The starting design is an 81-residue helical minibinder, modelled with its second and third helices against a DinB family protein from Lacihabitans sp. CS3-21. No experiments stand behind what follows: structures and binding outcomes alike are computed predictions.

Target sequence: MTNKSFIVKLDKSTQDFLQILKGCSSDCVHFKNDNQWNILEIIEHIYLTDRVIYTIISGASETRNSSLEIIGDENLQKILVTNWKEKIKSPDILIPKGEITNMATLVSLLVNQRELWKDDVSKGKICIDNRIFVHPFLGKMTVIDWVNFAIHHTQRHIQQIEGIINGYSSR

Starting binder: SKREELMKSAEEMLKRLKDPDDRSEFRVMIIMLKLAADEKSFFRTLLQSLQLPNYRKIFQKVMSEKEIEELMEELKKEINQ

Structure prediction before any mutation:
């Protein structure tokens, strides 16, 4: 994965996210089944996760992997999207507070975080490379693994949002 | 503040860890602690980390079992206030 390839993937991820939100009414985004996040809380969670990943990969690393990927893009897609296991709980800092109830505000936070990320990559402040940062559950991951994690994480939550929209529309 | 004291302690522990992989994993925890939105989220995140086997093993390299147990009890008190 190159810096340009990452920027293209992140832009596609953001556009897919914005596109799915066009199907949301103001009532739909507040709709909440028992023990489930509503759409606003899911957006907050995506933003919080992006911010943590950005902060991690912006930091110093003492080690590099011999290969560009350790887990790999295909395996990350399986873990996060096709074979997702609900037993894996988010750390508390990634659990949405639900205090931001304005969708435009949440979307702006997410989009601005991603613009900062792309800007740092394009300027060379962040290299999309084989530096290692250890994920508490997945183990050793290169920067390339971390950014692919972010892309697939968003895709899972886009599917989750789509499910909420479709379920709400069928009521 | 208690949060500031615990952050200082965590940064000092990071310096004492000898294994680069342990330091890398511990840095991820420190980043999550820095990003916690409030003190309760900070305390819960730290307690959750101490309950994960991989982080627990790293803490055991820089803290005694007694110190870990005392910290966990202190965090539980802070969370429940």
């Amino acid at each position: 994965m190159t810096n340009k390839s990452f920027i293209v993937k992140l832009d596609k991820s953001t556009q897919d996210f914005l596109q799915i939100l066009k199907g949301c009414s103001s009532d739909c985004v507040h709709f909440k089944n028992d023990n489930q996040w509503n759409i606003l809380e899911i957006i907050e969670h995506i933003y919080l996760t992006d911010r943590v990943i950005y902060t991690i990969i912006s930091g110093a690393s003492e080690t590099r992997n011999s290969s560009l990927e350790i887990i790999g893009d295909e395996n990350l897609q399986k873990i996060l999207v096709t074979n997702w296991k609900e037993k894996i709980k988010s750390p508390d800092i990634l659990i949405p507070k639900g205090e931001i109830t304005n969708m435009a505000t949440l979307v702006s936070l997410l989009v601005n975080q991603r613009e900062l990320w792309k800007d740092d990559v394009s300027k060379g402040k962040i290299c999309i490379d084989n530096r290692i940062f250890v994920h508490p559950f997945l183990g050793k991951m290169t920067v390339i693994d971390w950014v692919n994690f972010a892309i697939h994480h968003t895709q899972r939550h886009i599917q989750q949002i789509e499910g909420i929209i479709n379920g709400y529309s069928s009521r | 503040s208690k949060r500031e004291e615990l952050m200082k302690s965590a940064e000092e522990m990071l310096k004492r860890l000898k294994d680069p992989d342990d330091r890398s994993e511990f840095r991820v925890m420190i980043i999550m602690l820095k990003l916690a939105a409030d003190e309760k989220s900070f305390f819960r995140t730290l307690l959750q980390s101490l309950q994960l086997p991989n982080y627990r093993k790293i803490f055991q390299k820089v803290m005694s079992e007694k110190e870990i147990e005392e910290l966990m009890e202190e965090l539980k008190k802070e969370i429940n206030q």

Along helix 2, the binder's Val28, Ile31, Met32 and Leu35 cover a largely nonpolar patch formed by the target's Val52, Thr55, Ile56, Pro91 and Ile93. Nearby, the binder's Arg23 and Arg27 form salt bridges with target Glu62, and its Asp21 with target Lys140. Helix 3 lies against the target's Asp92 and Ile93. Each trial alters the running best, initially this design, and every change names a binder residue.

## Trial 1: positions 28 and 32

Carrying Val28Tyr and Met32Gln, the binder is predicted to bind far more weakly than the start. On helix 2, Tyr28 keeps valine's contact with target Ile56 and reaches Pro136 and Trp146, while Gln32 holds target Ile93 but loses Pro91. The ring may crowd the site, or the amide may suit its nonpolar surroundings poorly.

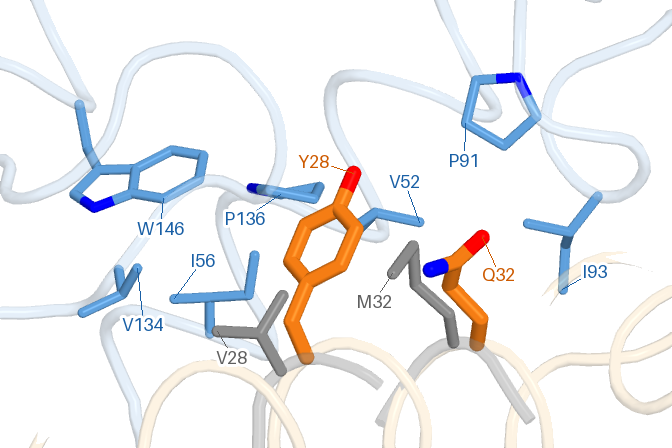
Val28Tyr and Met32Gln near target Ile56, Pro91, Ile93 and Trp146, with old side chains gray, new ones orange and target residues blue. The close-ups each come from a single predicted structure, whose polar contacts are dashed; the text follows the consensus of the predictions, so the two can differ.

## Trial 2: positions 31 and 44

The summary for Ile31Glu with Arg44Lys is a predicted setback. Ile31 rests on the target's Thr55 and Ile56, whereas glutamate keeps only Thr55. Lys44, on helix 3, sits against target Asp92 as arginine does. Putting a charge on the nonpolar patch seems the likelier cost.

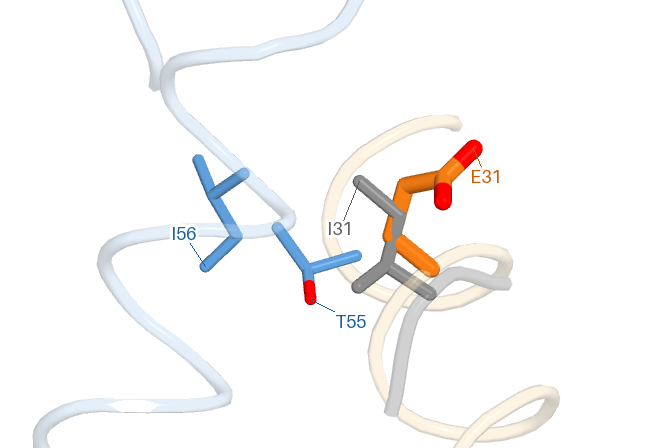
Ile31Glu beside target Thr55 and Ile56.

## Trial 3: positions 28, 32 and 72

In the Val28Ile, Met32Leu and Met72Glu mutant, predicted binding is diminished. Ile28 adds target Phe133 and Pro136, Leu32 trades target Pro91 for Val52, and the binder's Asp21 stops packing against target Lys140. Position 72, on helix 5, has no lasting target contact either way. Staying hydrophobic at 28 and 32 may not be enough if the shapes differ.

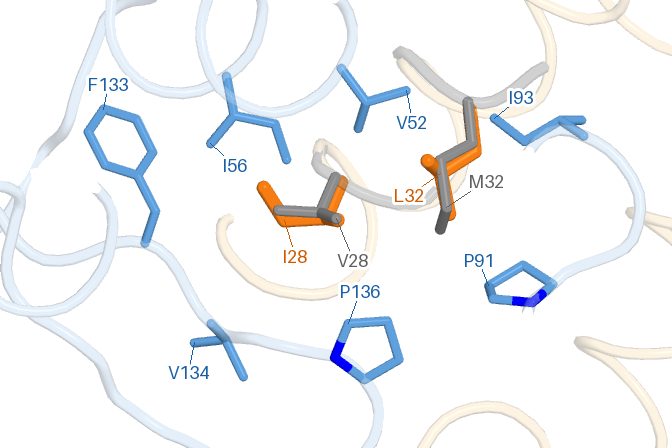
Val28Ile and Met32Leu among target Val52, Ile56, Pro91, Ile93 and Phe133.

## Trial 4: positions 44, 52 and 58

Carrying Arg44Lys, Leu52Ile and Ile58Val, the binder improves in predicted binding. Lys44 still meets target Asp92, loop residue 52 still leans on target Phe137, and position 58 on helix 4 makes no steady contact before or after. These unchanged contacts do not explain the gain. All three changes go forward in the new running best.

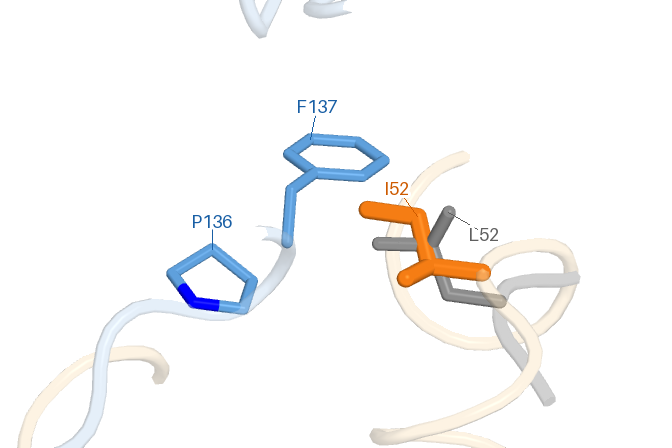
Leu52Ile next to target Pro136 and Phe137.

## Trial 5: positions 28 and 48

Val28Thr with Gln48Glu amounts to a neutral change in the prediction. Threonine, about valine's size, swaps packing on target Ile56 for a hydrogen bond to the backbone of Val134. On helix 3, Glu48 gives up glutamine's hydrogen bond to the backbone of target Asp92 and brings a like charge close to that residue. Either both are tolerated or their effects cancel, and neither is kept.

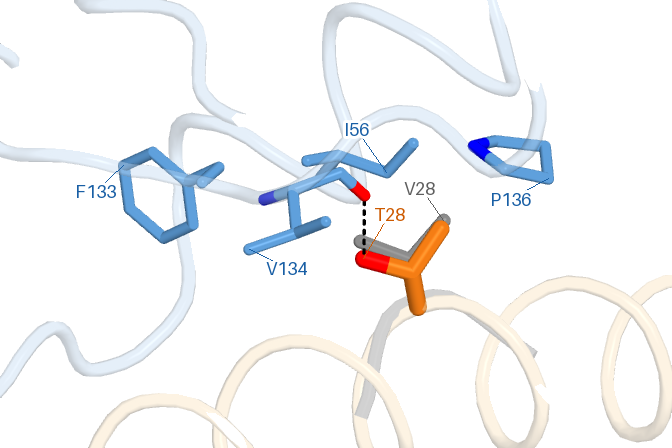
Val28Thr with target Ile56, Phe133, Val134 and Pro136.

## Trial 6: positions 37, 41 and 55

With Ala37Gly, Ser41Tyr and Tyr55Lys, predicted binding is greatly diminished. Tyr41 replaces serine's hydrogen bond to target Asp92 with packing on Asp92 and Lys97 and a bond to the Ile95 backbone. Gly37 only grazes target Lys97, like alanine, and Lys55 stays on target Pro136. A bulky ring at 41 or a floppier loop at 37 could be responsible.

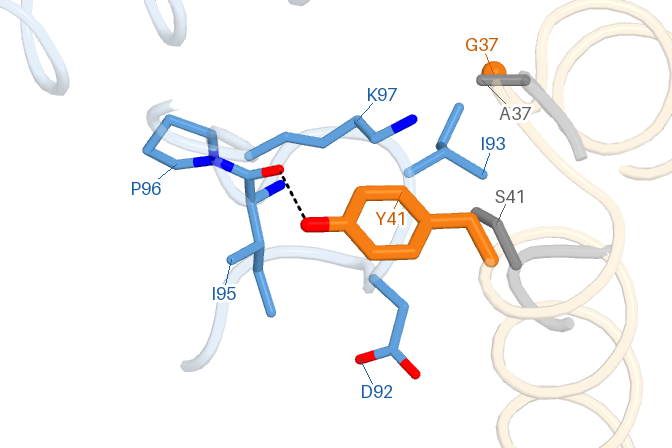
Ser41Tyr and Ala37Gly near target Asp92, Ile95 and Lys97.

## Trial 7: positions 24, 25 and 52

Carrying Ser24Thr, Glu25Gln and Ile52Pro, the binder is expected to be severely impaired relative to the running best. Ser24, on helix 2, hydrogen-bonds to the backbone of target Val134; threonine packs against Phe133 instead, perhaps turned by its extra methyl. Gln25 stays on target Val134, but Pro52 lets go of Phe137. Either loss could matter.

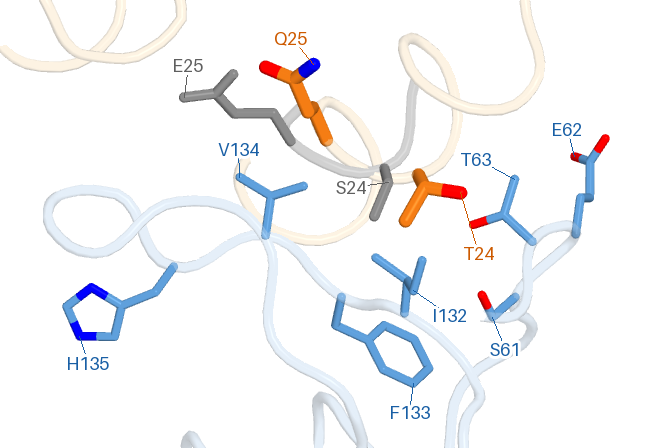
Ser24Thr and Glu25Gln beside target Ile132, Phe133 and Val134.

## Trial 8: positions 23 and 36

Arg23Gln with Ala36Phe comes out as a large predicted setback. The variant has no reliable modelled placement, so its contacts are unknown. Neutral glutamine cannot reproduce arginine's salt bridge to target Glu62, and phenylalanine may not fit where the loop alanine just brushes target Ile93.

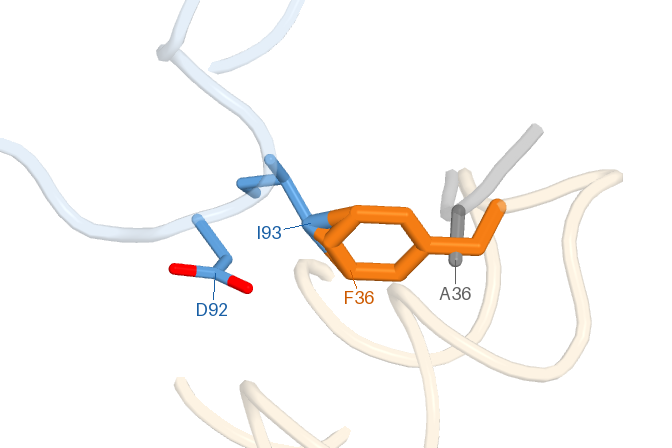
Ala36Phe near target Asp92 and Ile93.

## Trial 9: positions 41 and 48

In the Ser41Lys and Gln48Asp mutant, predicted binding is roughly preserved. Lys41 forms a salt bridge with target Asp92, bonds to the backbones of Asp92 and Ile95, and packs against Lys97. The shorter Asp48 loses glutamine's hydrogen bond and hardly reaches target Asp92. A gain may be offsetting a loss, and the running best stands.

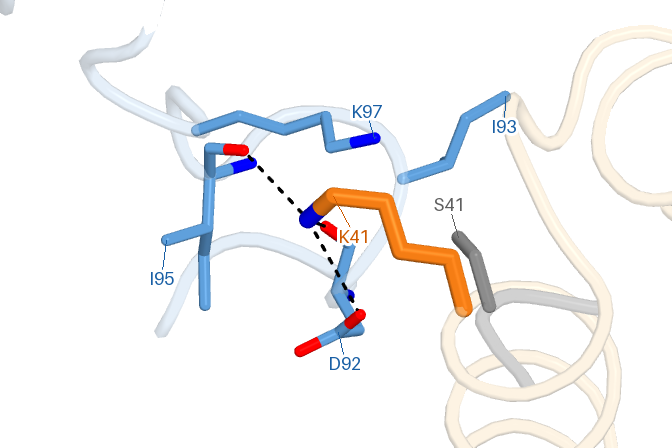
Ser41Lys with target Asp92, Ile95 and Lys97.

## Trial 10: positions 35 and 48

Carrying Leu35Phe and Gln48Leu, the binder is predicted to bind less well. Phe35 keeps leucine's partners, target Val52 and Thr55, and spreads onto Arg51 and Ile93, while the binder's Asp38 loses its salt bridge to target Lys97. Leu48 leaves target Asp92 for Pro91. The ring may displace the neighboring loop, and leucine cannot replace glutamine's hydrogen bond.

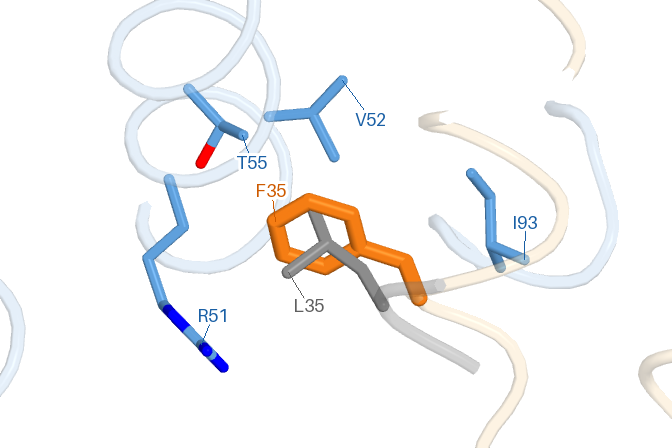
Leu35Phe against target Arg51, Val52, Thr55 and Ile93.

## Trial 11: positions 24 and 41

The summary for Ser24Val with Ser41Lys is a major setback in predicted binding. No dependable bound arrangement emerges. Since Lys41 was tolerated in trial 9, albeit with a different partner, suspicion falls on Val24, which lacks the hydroxyl that serine offers the backbone of target Val134.

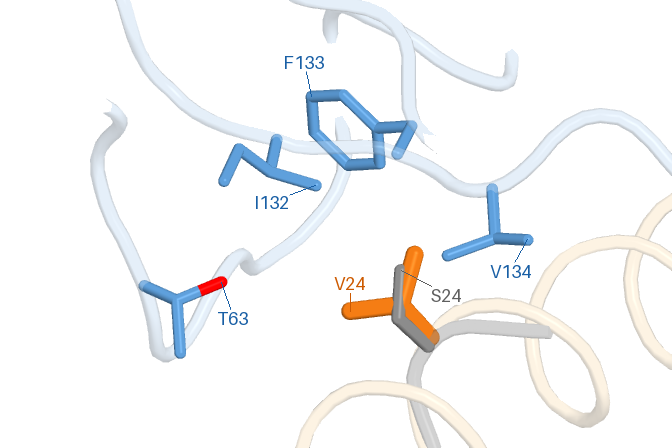
Ser24Val, overlaid on the earlier design's pose, near target Phe133 and Val134.

## Trial 12: positions 21 and 28

With Asp21Tyr and Val28Phe, computed binding drops steeply, and the binder's position on the target becomes uncertain. Tyrosine removes the charge that pairs with target Lys140, while phenylalanine puts a ring where valine meets target Ile56. Together with trial 1, this suggests limited room at 28, though neither trial isolates it.

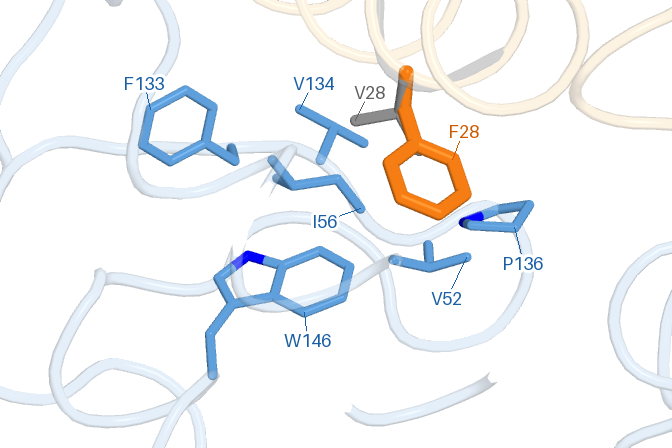
Val28Phe, overlaid on the earlier design's pose, among target Ile56, Pro136 and Trp146.

## Trial 13: positions 25 and 35

Carrying Glu25His and Leu35Trp, the binder is impaired in modelled binding. His25 rests on target Val134 as glutamate does. Trp35 keeps target Val52, adds Arg51, and hydrogen-bonds to Thr55 where leucine packs against it. As with phenylalanine, a ring here may fit less well than leucine despite reaching further.

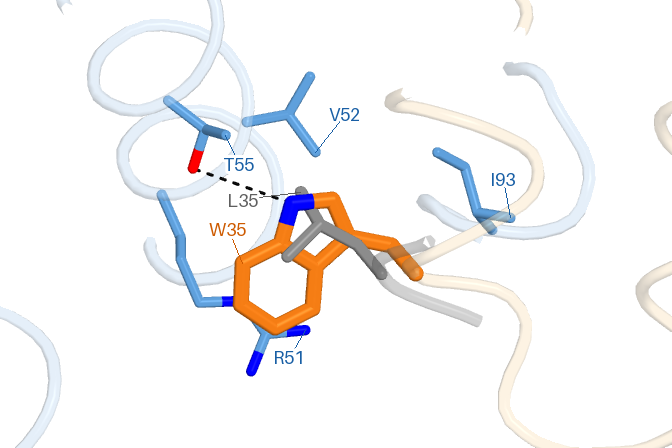
Leu35Trp against target Arg51, Val52 and Thr55.

## Trial 14: positions 44 and 55

Lys44Ser with Tyr55Arg adds up to a neutral change in predicted binding. Ser44 stays against target Asp92 and gains a hydrogen bond to it; the binder's Gln48 gains one too, while Ser41 loses its own. On helix 4, Arg55 takes over tyrosine's contact with target Pro136. Asp92 seems to accept several arrangements of polar partners. Neither change is kept.

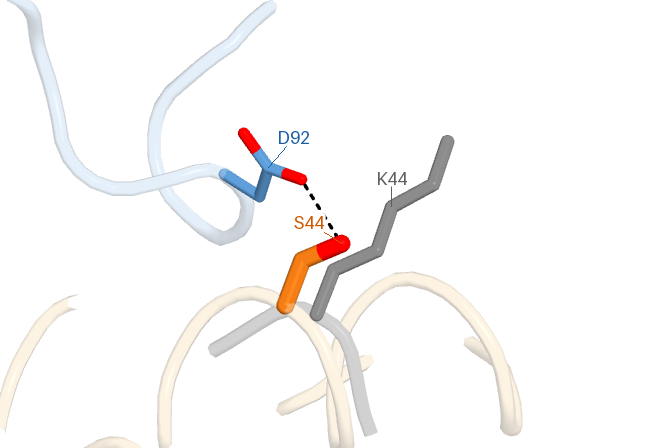
Lys44Ser beside target Asp92.

## Trial 15: positions 23, 24 and 35

In the Arg23Leu, Ser24Gln and Leu35Trp mutant, predicted binding is sharply diminished, with no trustworthy docked structure. Trp35 still allowed one in trial 13, which points toward the other changes. Leucine cannot form a salt bridge with target Glu62, and glutamine may be too long for serine's place beside target Val134.

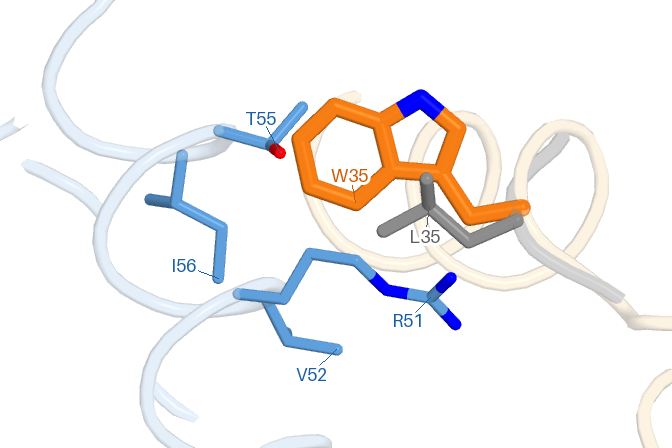
Leu35Trp, overlaid on the earlier design's pose, near target Arg51, Val52, Thr55 and Ile56.

## Trial 16: positions 31 and 52

Carrying Ile31Arg and Ile52Ser, the binder is expected to bind much more weakly. Arg31 abandons packing on target Thr55 and Ile56, instead touching Gly59 and bonding to the backbones of Ile56 and Ala60. Ser52 leaves target Phe137 for a bond to the Pro136 backbone. The new hydrogen bonds apparently fail to repay the lost nonpolar contact.

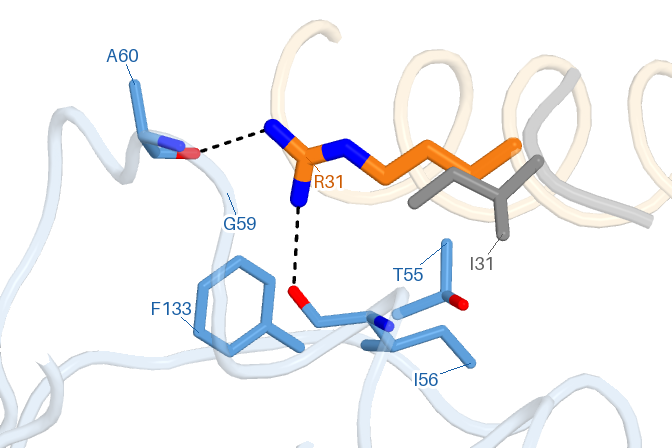
Ile31Arg with target Thr55, Ile56, Gly59 and Ala60.

## Trial 17: positions 41 and 48

The summary for Ser41His with Gln48Leu is a large predicted setback. His41 only skims the target's Asp92 and Ile93, and Leu48 finds no stable contact. Both positions give up their hydrogen bonds to Asp92, which may be harder to absorb than losing just the one from 48.

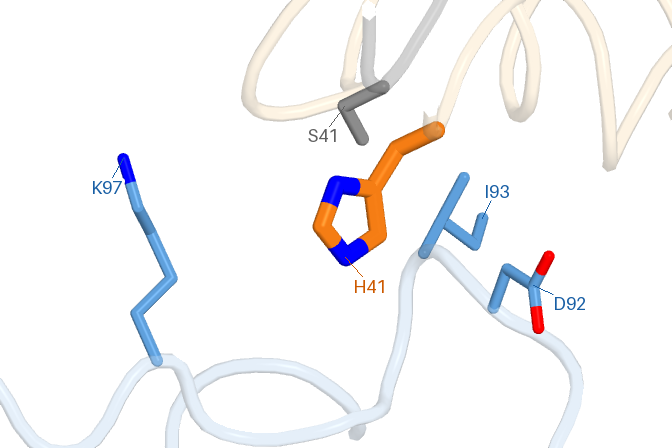
Ser41His near target Asp92, Ile93 and Lys97.

## Trial 18: positions 25 and 60

With Glu25Leu and Gln60Arg, predicted binding is enhanced. Leu25 keeps glutamate's contact with target Val134 and adds Pro136, plausibly a better match for these nonpolar residues than a carboxylate. Position 60, on helix 4, has no steady target contact in either form, though an indirect contribution is possible. Both changes are kept.

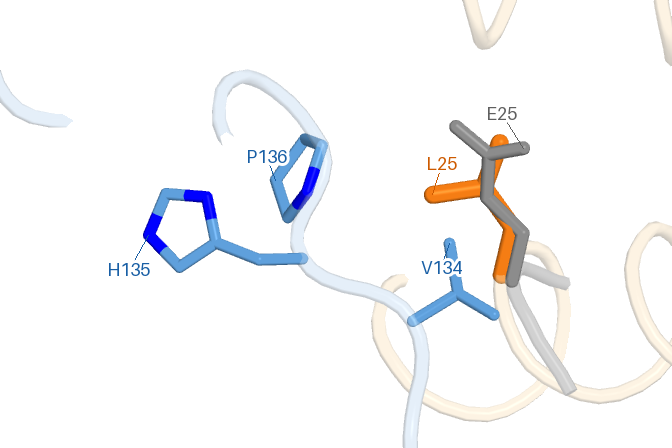
Glu25Leu beside target Val134, His135 and Pro136.

## The resulting design

The overall best comes from trial 18 and carries Glu25Leu, Arg44Lys, Leu52Ile, Ile58Val and Gln60Arg. It is predicted to bind far better than the start, with a confidently modelled interface.

Final binder: SKREELMKSAEEMLKRLKDPDDRSLFRVMIIMLKLAADEKSFFKTLLQSLQIPNYRKVFRKVMSEKEIEELMEELKKEINQ

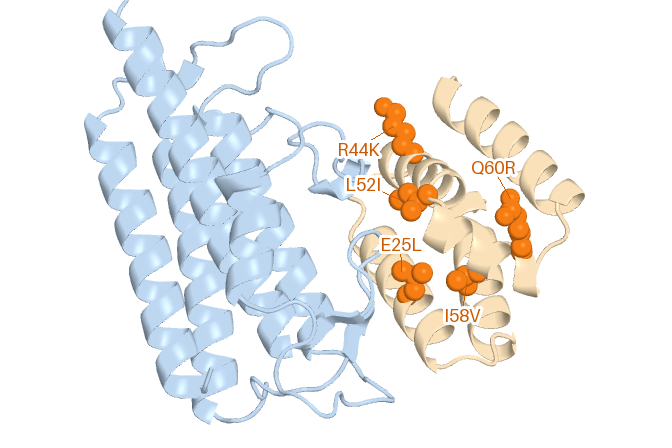
The whole final complex, with the target pale blue, the binder pale orange and side chains that differ from the start as orange spheres.

## What this target wants

Because changes always came in groups, these preferences are inferences. The predictions favor a nonpolar, aliphatic face on binder helix 2: Val28, Ile31, Met32 and Leu35 over the target's Val52, Thr55, Ile56, Pro91 and Ile93, with Leu25 on its Val134 and Pro136. Binder position 52 does best with an aliphatic side chain, such as isoleucine, against target Phe137.

Around that core, they favor keeping the binder's small Ser24 for the backbone of target Val134, Arg23 and Arg27 for target Glu62, and Asp21 and Asp38 for target Lys140 and Lys97. Near target Asp92, binder positions 41, 44 and 48 accept various polar side chains, with serine, lysine and glutamine in the best design.

The predictions argue against rings at binder positions 28, 35 and 41, charge at 31, leucine at 48, proline or serine at 52, and replacing Arg23 or Ser24. They favor side chains that match the available space and chemistry over ones that simply touch more of the target.